The target is a DUF7736 domain-containing protein.

Target sequence: MTREEAVKLAESKWYETQTAEEIVAFQLYEERLCMPFPLFHKAVEEALGRPVYTHEFAGVENLRQEFEAMRKGN

Starting binder sequence: MSLEEFIDELHEKYRKRVKKVLSELQLEAFDEVMKEVKRLVLEAAEKGGLLSKDQIRKAMEELAEAFEKRDSERAEKVVKEIEEAAQ

Structure prediction before any mutation:
């Protein structure tokens, strides 16, 4: 998605009608940020059921693997 | 130059470098981590400070490298060392 498309999506506040799992399923796999980072961070913590440090986002693939494992029931 | 200005200049220096290789998601996380480091360092300085400018520079460079390498464990180690030094 283009930077302009991501900005327009963020401005729509699409995340306000979504569950934490729905937010993470989209934003964790999108390289362009389409929502305020603090709200995304909170959604990740809710979806994973644990505190997540901001520096953990350096290793996004680790977070993706954890999220996929939880969606499959481990 | 004040300590705050020193940190802000280093943050911007490393931000320009990592922006070339990080996604926008990762760049935002990088900025948030650097803001947390700034907060910790400035709070420590108010208490008589244990971190030199050289230690601050090395820590911020190491964080930038950790993000470039997608190495969350390395980033965690640096943040924990700063937290411990700031106490």
């Amino acid at each position: 998605m283009t930077r302009e498309e991501a900005v327009k999506l963020a401005e729509s506040k699409w995340y306000e009608t979504q569950t934490a799992e729905e937010i993470v399923a989209f934003q964790l796999y999108e390289e362009r940020l389409c929502m305020p980072f603090p709200l995304f961070h909170k959604a990740v913590e809710e979806a994973l059921g644990r505190p997540v440090y901001t520096h953990e986002f350096a290793g996004v693939e680790n977070l993706r693997q954890e999220f996929e494992a939880m969606r499959k029931g481990n | 130059m004040s300590l705050e200005e020193f940190i802000d200049e280093l943050h911007e220096k490393y931000r320009k470098r990592v922006k070339k290789v990080l996604s926008e998601l990762q760049l935002e996380a990088f900025d948030e981590v650097m803001k947390e480091v700034k907060r910790l360092v400035l709070e420590a300085a108010e208490k008589g400070g244990l971190l030199s400018k050289d230690q601050i520079r090395k820590a911020m460079e190491e964080l930038a490298e950790a993000f470039e390498k997608r190495d969350s464990e390395r980033a965690e180690k640096v943040v924990k060392e700063i937290e411990e030094a700031a106490q």

All the structures and outcomes here came from computational prediction, judged at the binding interface, and none was measured.

The first round gave the binder threonine in place of Leu25, isoleucine in place of Val33 and methionine in place of Ala75. Predicted binding declined sharply, and no reliable complex emerged. In the binder's second helix, Leu25 had rested against the target's Phe37 and Phe40, and Val33 against its Thr54 and His55. Small, polar threonine may have covered the aromatic rings poorly, though any of the swaps could have been responsible.

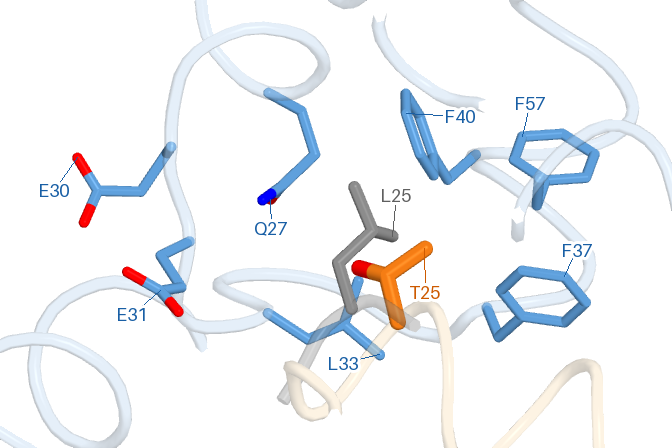
Threonine in place of Leu25 near the target's Phe37 and Phe40, with the old side chain gray, the new one orange and target residues blue. Throughout, dashed lines are the polar contacts of just the one model drawn; some don't hold up in repeat predictions, and the text doesn't count them.

Round two tried isoleucine in place of Leu25, glycine in place of Ala75 and arginine in place of Glu76. The modelled interface was plausibly less stable than that of the incumbent, the best design so far. Ile25 kept the target's Phe40 but lost Phe37 and a backbone hydrogen bond to Glu31. In the binder's fourth helix, Arg76 still met the target's His55, while flexible glycine may have weakened the helix itself.

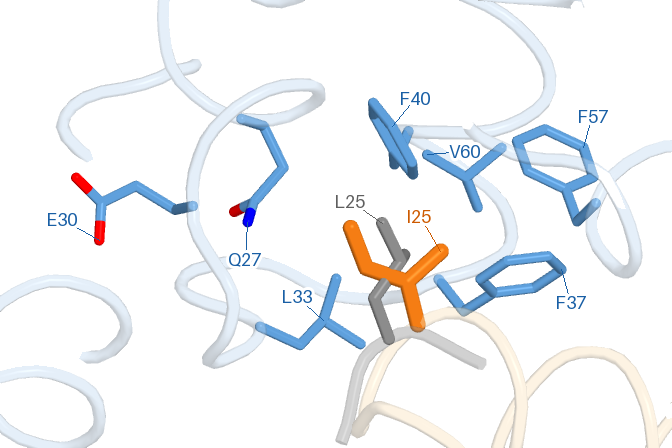
Isoleucine in place of Leu25, with the target's Phe37 and Phe40.

Next, isoleucine in place of Glu24 strongly disfavored predicted binding, leaving no dependable pose. From the start of the binder's second helix, Glu24 had made a backbone hydrogen bond with the target's Glu31 and a salt bridge with Arg32. An oily side chain cannot pair with arginine, which probably accounted for some of the loss.

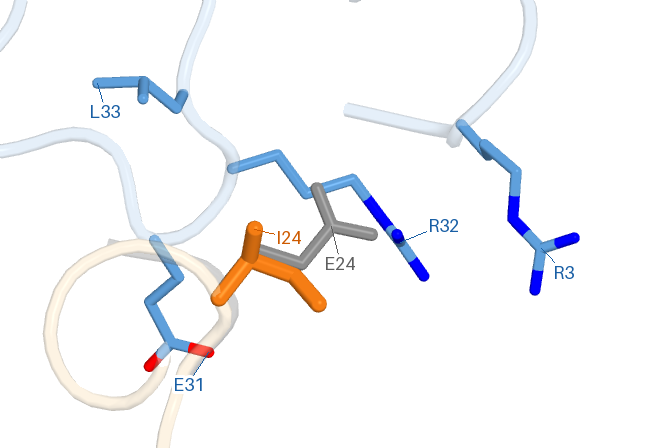
Isoleucine in place of Glu24, beside the target's Arg3, Glu31 and Arg32.

Round four altered the binder with lysine in place of Ala75. Its predicted grip loosened greatly, and its position became uncertain. Alanine had only grazed the target's His55, so little contact was at stake. Perhaps a long, charged side chain did not fit there.

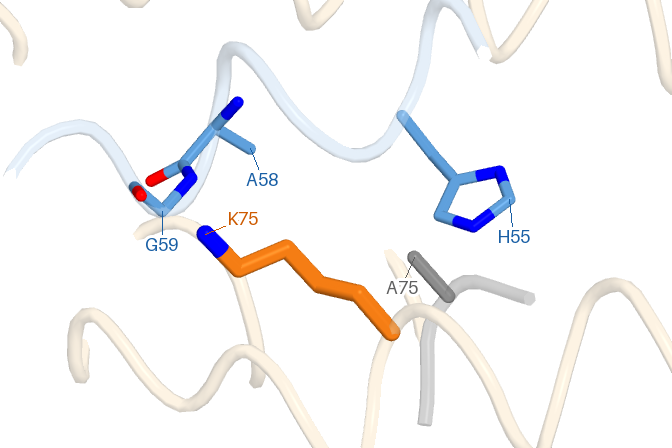
Lysine in place of Ala75, near the target's His55, Ala58 and Gly59.

When histidine in place of Glu28, histidine in place of Phe67 and serine in place of Asp71 entered the incumbent, computed binding declined. His28 still lay against the target's Leu33 and Phe37, and His67 against Ala58, but the binder's Gln26 lost its hydrogen bond to the Ala58 backbone. Histidine at 67, more polar than phenylalanine, may have suited its nonpolar neighbor less well.

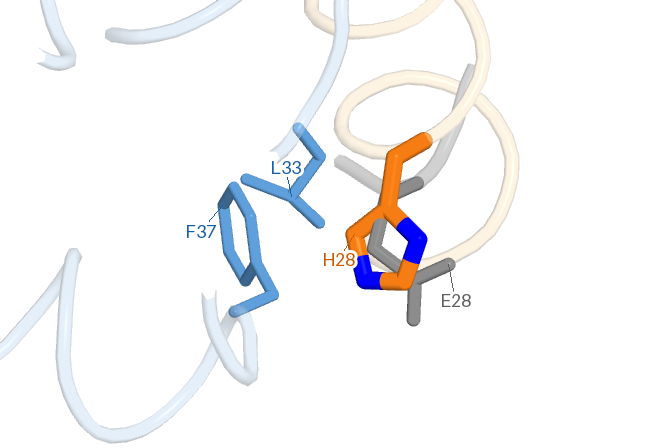
Histidine in place of Glu28, with the target's Leu33 and Phe37.

With only leucine in place of Phe67, the predicted interface was much less stable and gave no trustworthy pose. Phe67 had reached from the binder's third helix to the target's Ala58. Since leucine is also hydrophobic, the ring's size or flat shape seemed to matter.

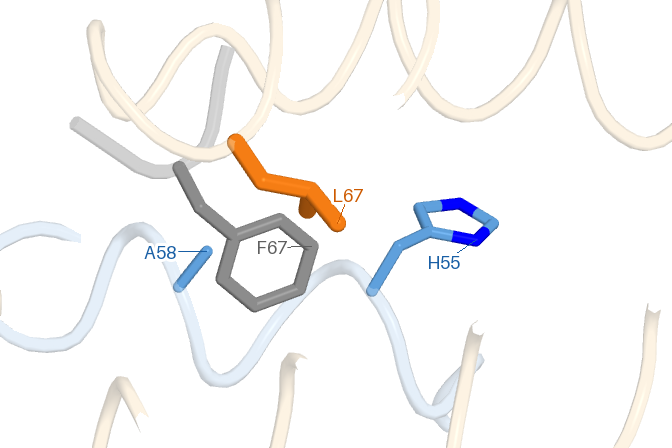
Leucine in place of Phe67, near the target's His55 and Ala58.

In round seven, histidine in place of Ser23, methionine in place of Asp71 and leucine in place of Ala75 heavily disfavored modelled binding. Ser23, in a binder loop, had touched the target's Glu31, while the other two had just brushed Ala58 and His55. Each swap added bulk, but without a credible complex, crowding remained a guess.

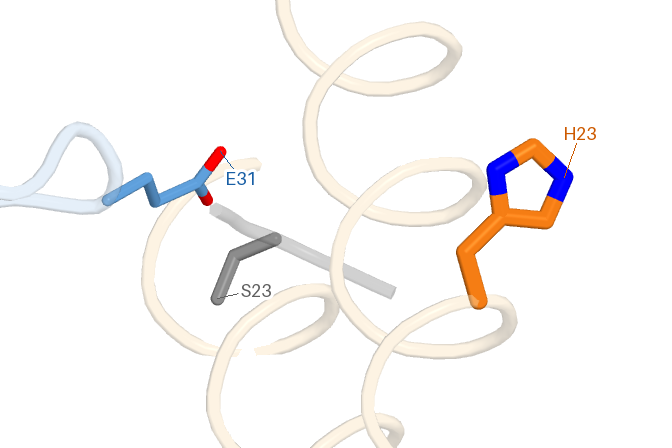
Histidine in place of Ser23 beside the target's Glu31, with the variant overlaid on the earlier design's pose.

The binder then received lysine in place of Glu28, aspartate in place of Phe67 and aspartate in place of Glu76. Its expected hold weakened drastically, with no convincing pose. The original residues had met the target's Leu33 and Phe37, Ala58, and His55, respectively. Trading the ring at 67 for a small acid was a reasonable suspect, given the previous result with leucine.

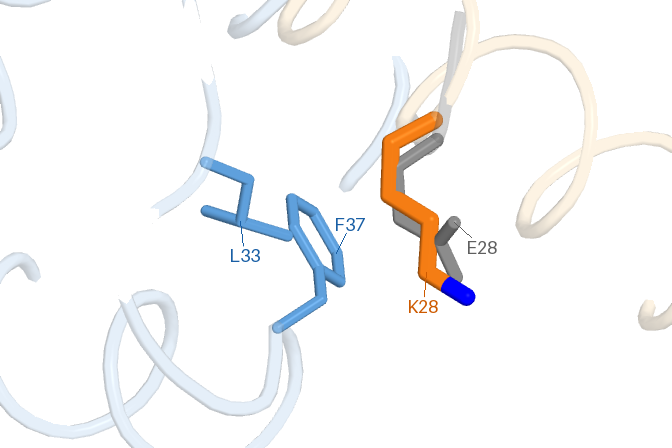
Lysine in place of Glu28, with the target's Leu33 and Phe37.

When leucine in place of Glu76 was introduced alone, predicted binding fell steeply and the binder could not be placed reliably. Glu76 had leaned on the target's His55. That polar ring may prefer a polar neighbor to a purely hydrocarbon one.

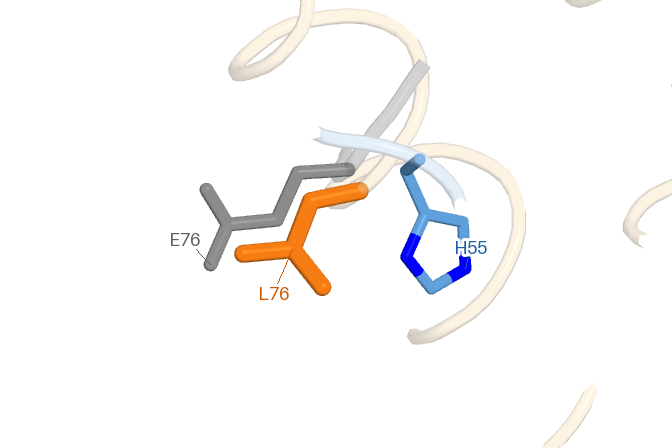
Leucine in place of Glu76, next to the target's His55.

After leucine in place of Glu24, asparagine in place of Ala29 and alanine in place of Asp71, the computed interface was far less stable, with no settled arrangement. The swap at 24 again removed the acid that had paired with the target's Arg32. Ala29 had nestled against the target's Phe37 and Phe57, a setting probably ill suited to a larger, polar amide.

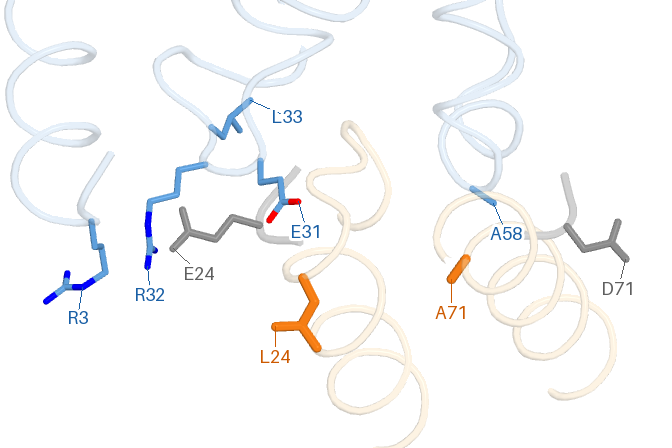
Leucine in place of Glu24 and alanine in place of Asp71, overlaid on the earlier pose, with the target's Arg32 and Ala58.

Round eleven combined lysine in place of Glu28, asparagine in place of Ala29 and valine in place of Phe67, which strongly disfavored predicted binding. No reliable pose remained. Two swaps changed residues facing the target's Phe37 and the third removed the ring beside Ala58, so the cause could not be isolated.

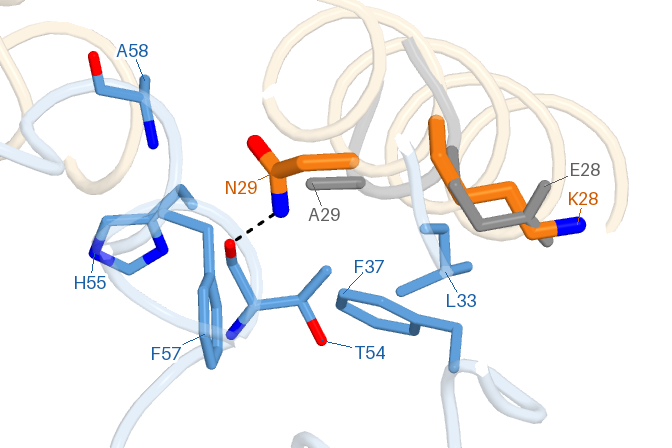
Asparagine in place of Ala29 and lysine in place of Glu28, near the target's Leu33, Phe37 and Phe57.

Methionine in place of Ser72 came next, and the binder's modelled grip loosened. Like serine, it met the target's Glu56 from the fourth helix, but the binder's Gln26 lost its hydrogen bond to Ala58. A long, nonpolar side chain may have been a poorer match for an acidic neighbor.

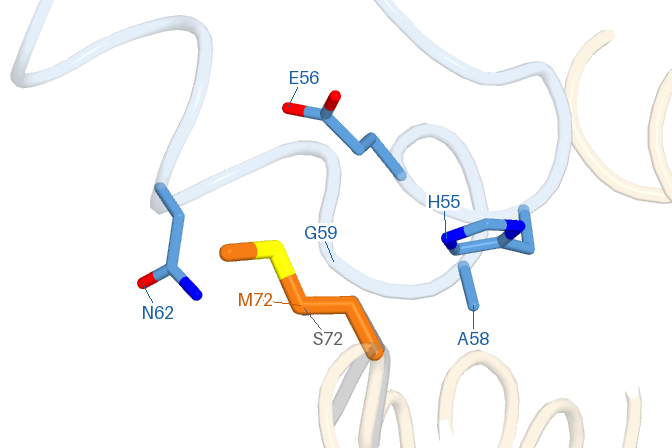
Methionine in place of Ser72, with the target's Glu56 and Asn62.

With isoleucine in place of Leu50, predicted binding held steady. Neither side chain at this binder loop position made lasting contact with the target, so a neutral result made sense. The incumbent stayed, still the starting design.

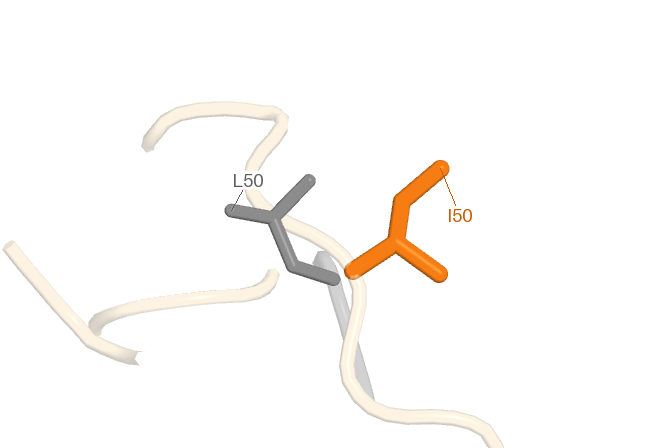
Isoleucine in place of Leu50, with no target residue close enough to draw.

After proline in place of Ser23, the modelled interface was plausibly more stable, and this design became the incumbent. Proline kept the contact with the target's Glu31. The binder's Glu32 picked up the target's Thr54, while Gln26 lost its bond to Ala58, evidently a loss that could be tolerated. Proline's rigidity may have steadied the entrance to the second helix.

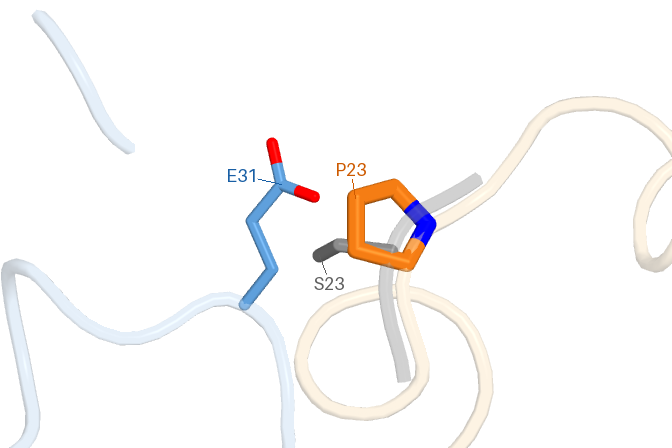
Proline in place of Ser23, beside the target's Glu31.

On that background, aspartate in place of Glu24, arginine in place of Ala29 and arginine in place of Glu32 greatly disfavored computed binding, and no believable pose was found. The binder's Ala29 and Glu32 had both touched the target's Phe37. Putting a long, charged arginine into alanine's small space seemed the likeliest difficulty, though it was not tested alone.

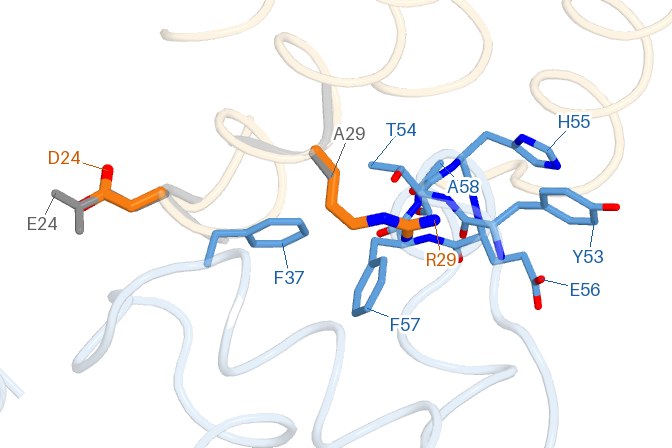
Arginine in place of Ala29 and aspartate in place of Glu24, overlaid on the earlier pose, with the target's Phe37 and Phe57.

Round sixteen introduced methionine in place of Leu40. The predicted grip tightened, and the swap joined Pro23 in the incumbent. Neither residue at this second-helix position touched the target consistently. Elsewhere, the binder's Val79 gained the target's His55, and Glu32 let go of Thr54. The effect was presumably indirect, and the contacts did not clearly explain it.

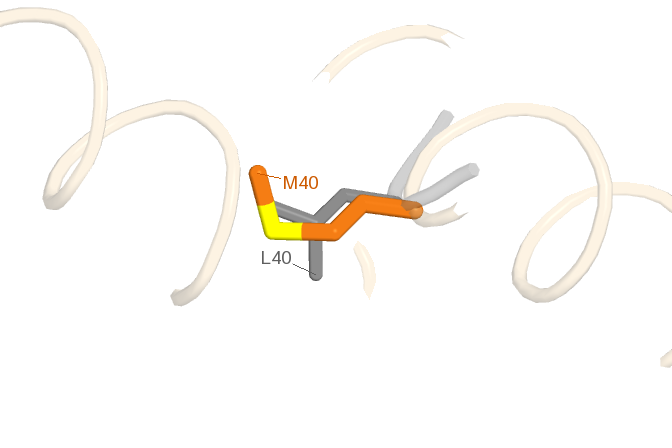
Methionine in place of Leu40, with no target residue near enough to show.

When aspartate in place of Glu24, isoleucine in place of Leu25 and lysine in place of Glu46 were introduced, expected binding stayed about level, and the incumbent remained. Asp24 kept the backbone bonds with the target's Glu31 and Leu33 and touched Arg32, but lacked the salt bridge Glu24 had by then formed with Arg3. Ile25 traded the target's Phe37 for Phe57 and lost its bond to Glu31, while Lys46 made no steady contact. Gains and losses may have cancelled.

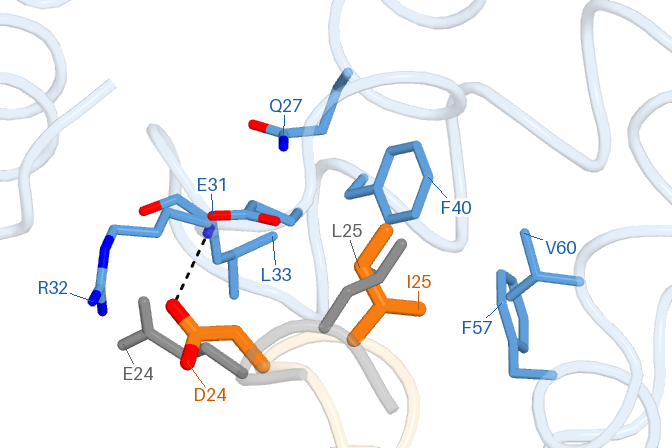
Isoleucine in place of Leu25 and aspartate in place of Glu24, with the target's Arg32, Phe40 and Phe57.

With isoleucine in place of Leu25, glutamine in place of Ser72 and threonine in place of Glu76, the predicted interface was plausibly less stable. Gln72 formed hydrogen bonds to the target's Asn62 and Glu56 backbone, and Thr76 to His55. Ile25, however, again lost Phe37 and the Glu31 bond, this time touching Gln27 rather than Phe57. Poorer aromatic coverage may have outweighed the new polar contacts.

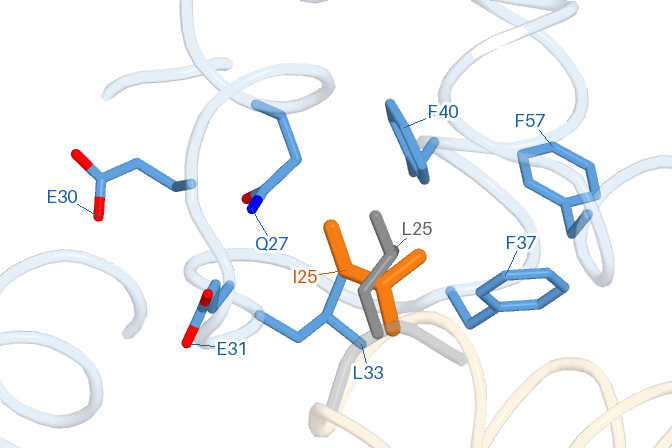
Isoleucine in place of Leu25, near the target's Gln27, Phe37 and Phe40.

In round nineteen, isoleucine in place of Pro23, phenylalanine in place of Leu25 and serine in place of Glu76 strongly favored predicted binding, producing a new incumbent. Phe25 gave up the backbone bond to the target's Glu31 but kept Phe37 and Phe40 and added Leu28, Phe57 and Val60. Ile23 also reached Val60, and Ser76 formed a hydrogen bond to His55. The binder's Glu24 regained its salt bridge with Arg32, and Gln26 bonded to the Phe57 backbone. Fuller coverage of the hydrophobic patch was an attractive explanation, but no swap could take the credit alone.

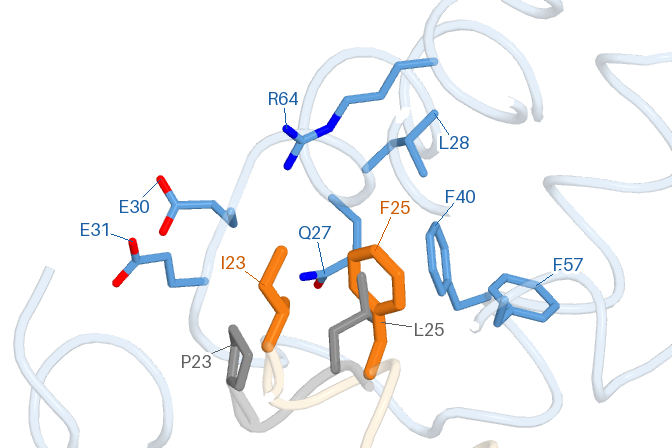
Phenylalanine in place of Leu25 and isoleucine in place of Pro23, with the target's Leu28, Glu31, Phe40 and Phe57.

That design was the best overall, with a confidently modelled interface and far better predicted binding than the start. It carried Ile23, Phe25, Met40 and Ser76.

Final binder sequence: MSLEEFIDELHEKYRKRVKKVLIEFQLEAFDEVMKEVKRMVLEAAEKGGLLSKDQIRKAMEELAEAFEKRDSERASKVVKEIEEAAQ

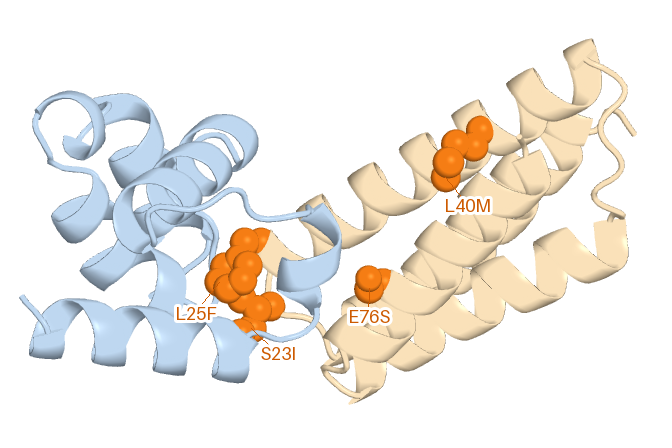
The whole final complex, with the target pale blue, the binder pale orange and side chains that differ from the start as orange spheres.

For this target, the predictions favor a binder whose second helix covers the hydrophobic patch around Phe37, Phe40 and Phe57. The best arrangement had a large aromatic at binder position 25, isoleucine at 23 and a small alanine at 29, with Glu28, Glu32 and Val33 packing alongside and Gln26 bonding to the target's backbone. They also favor an acid at 24 near the target's Arg32, phenylalanine at 67 against Ala58, and small polar residues at 72 and 76 facing Glu56 and His55. Methionine was preferred at 40, away from the interface.

On the binder, the predictions argue against hydrophobic side chains at 24, 72 and 76, leucine at 67 and lysine at 75. More tentatively, since these came only in combinations, they discourage threonine or isoleucine at 25 and larger polar residues at 29.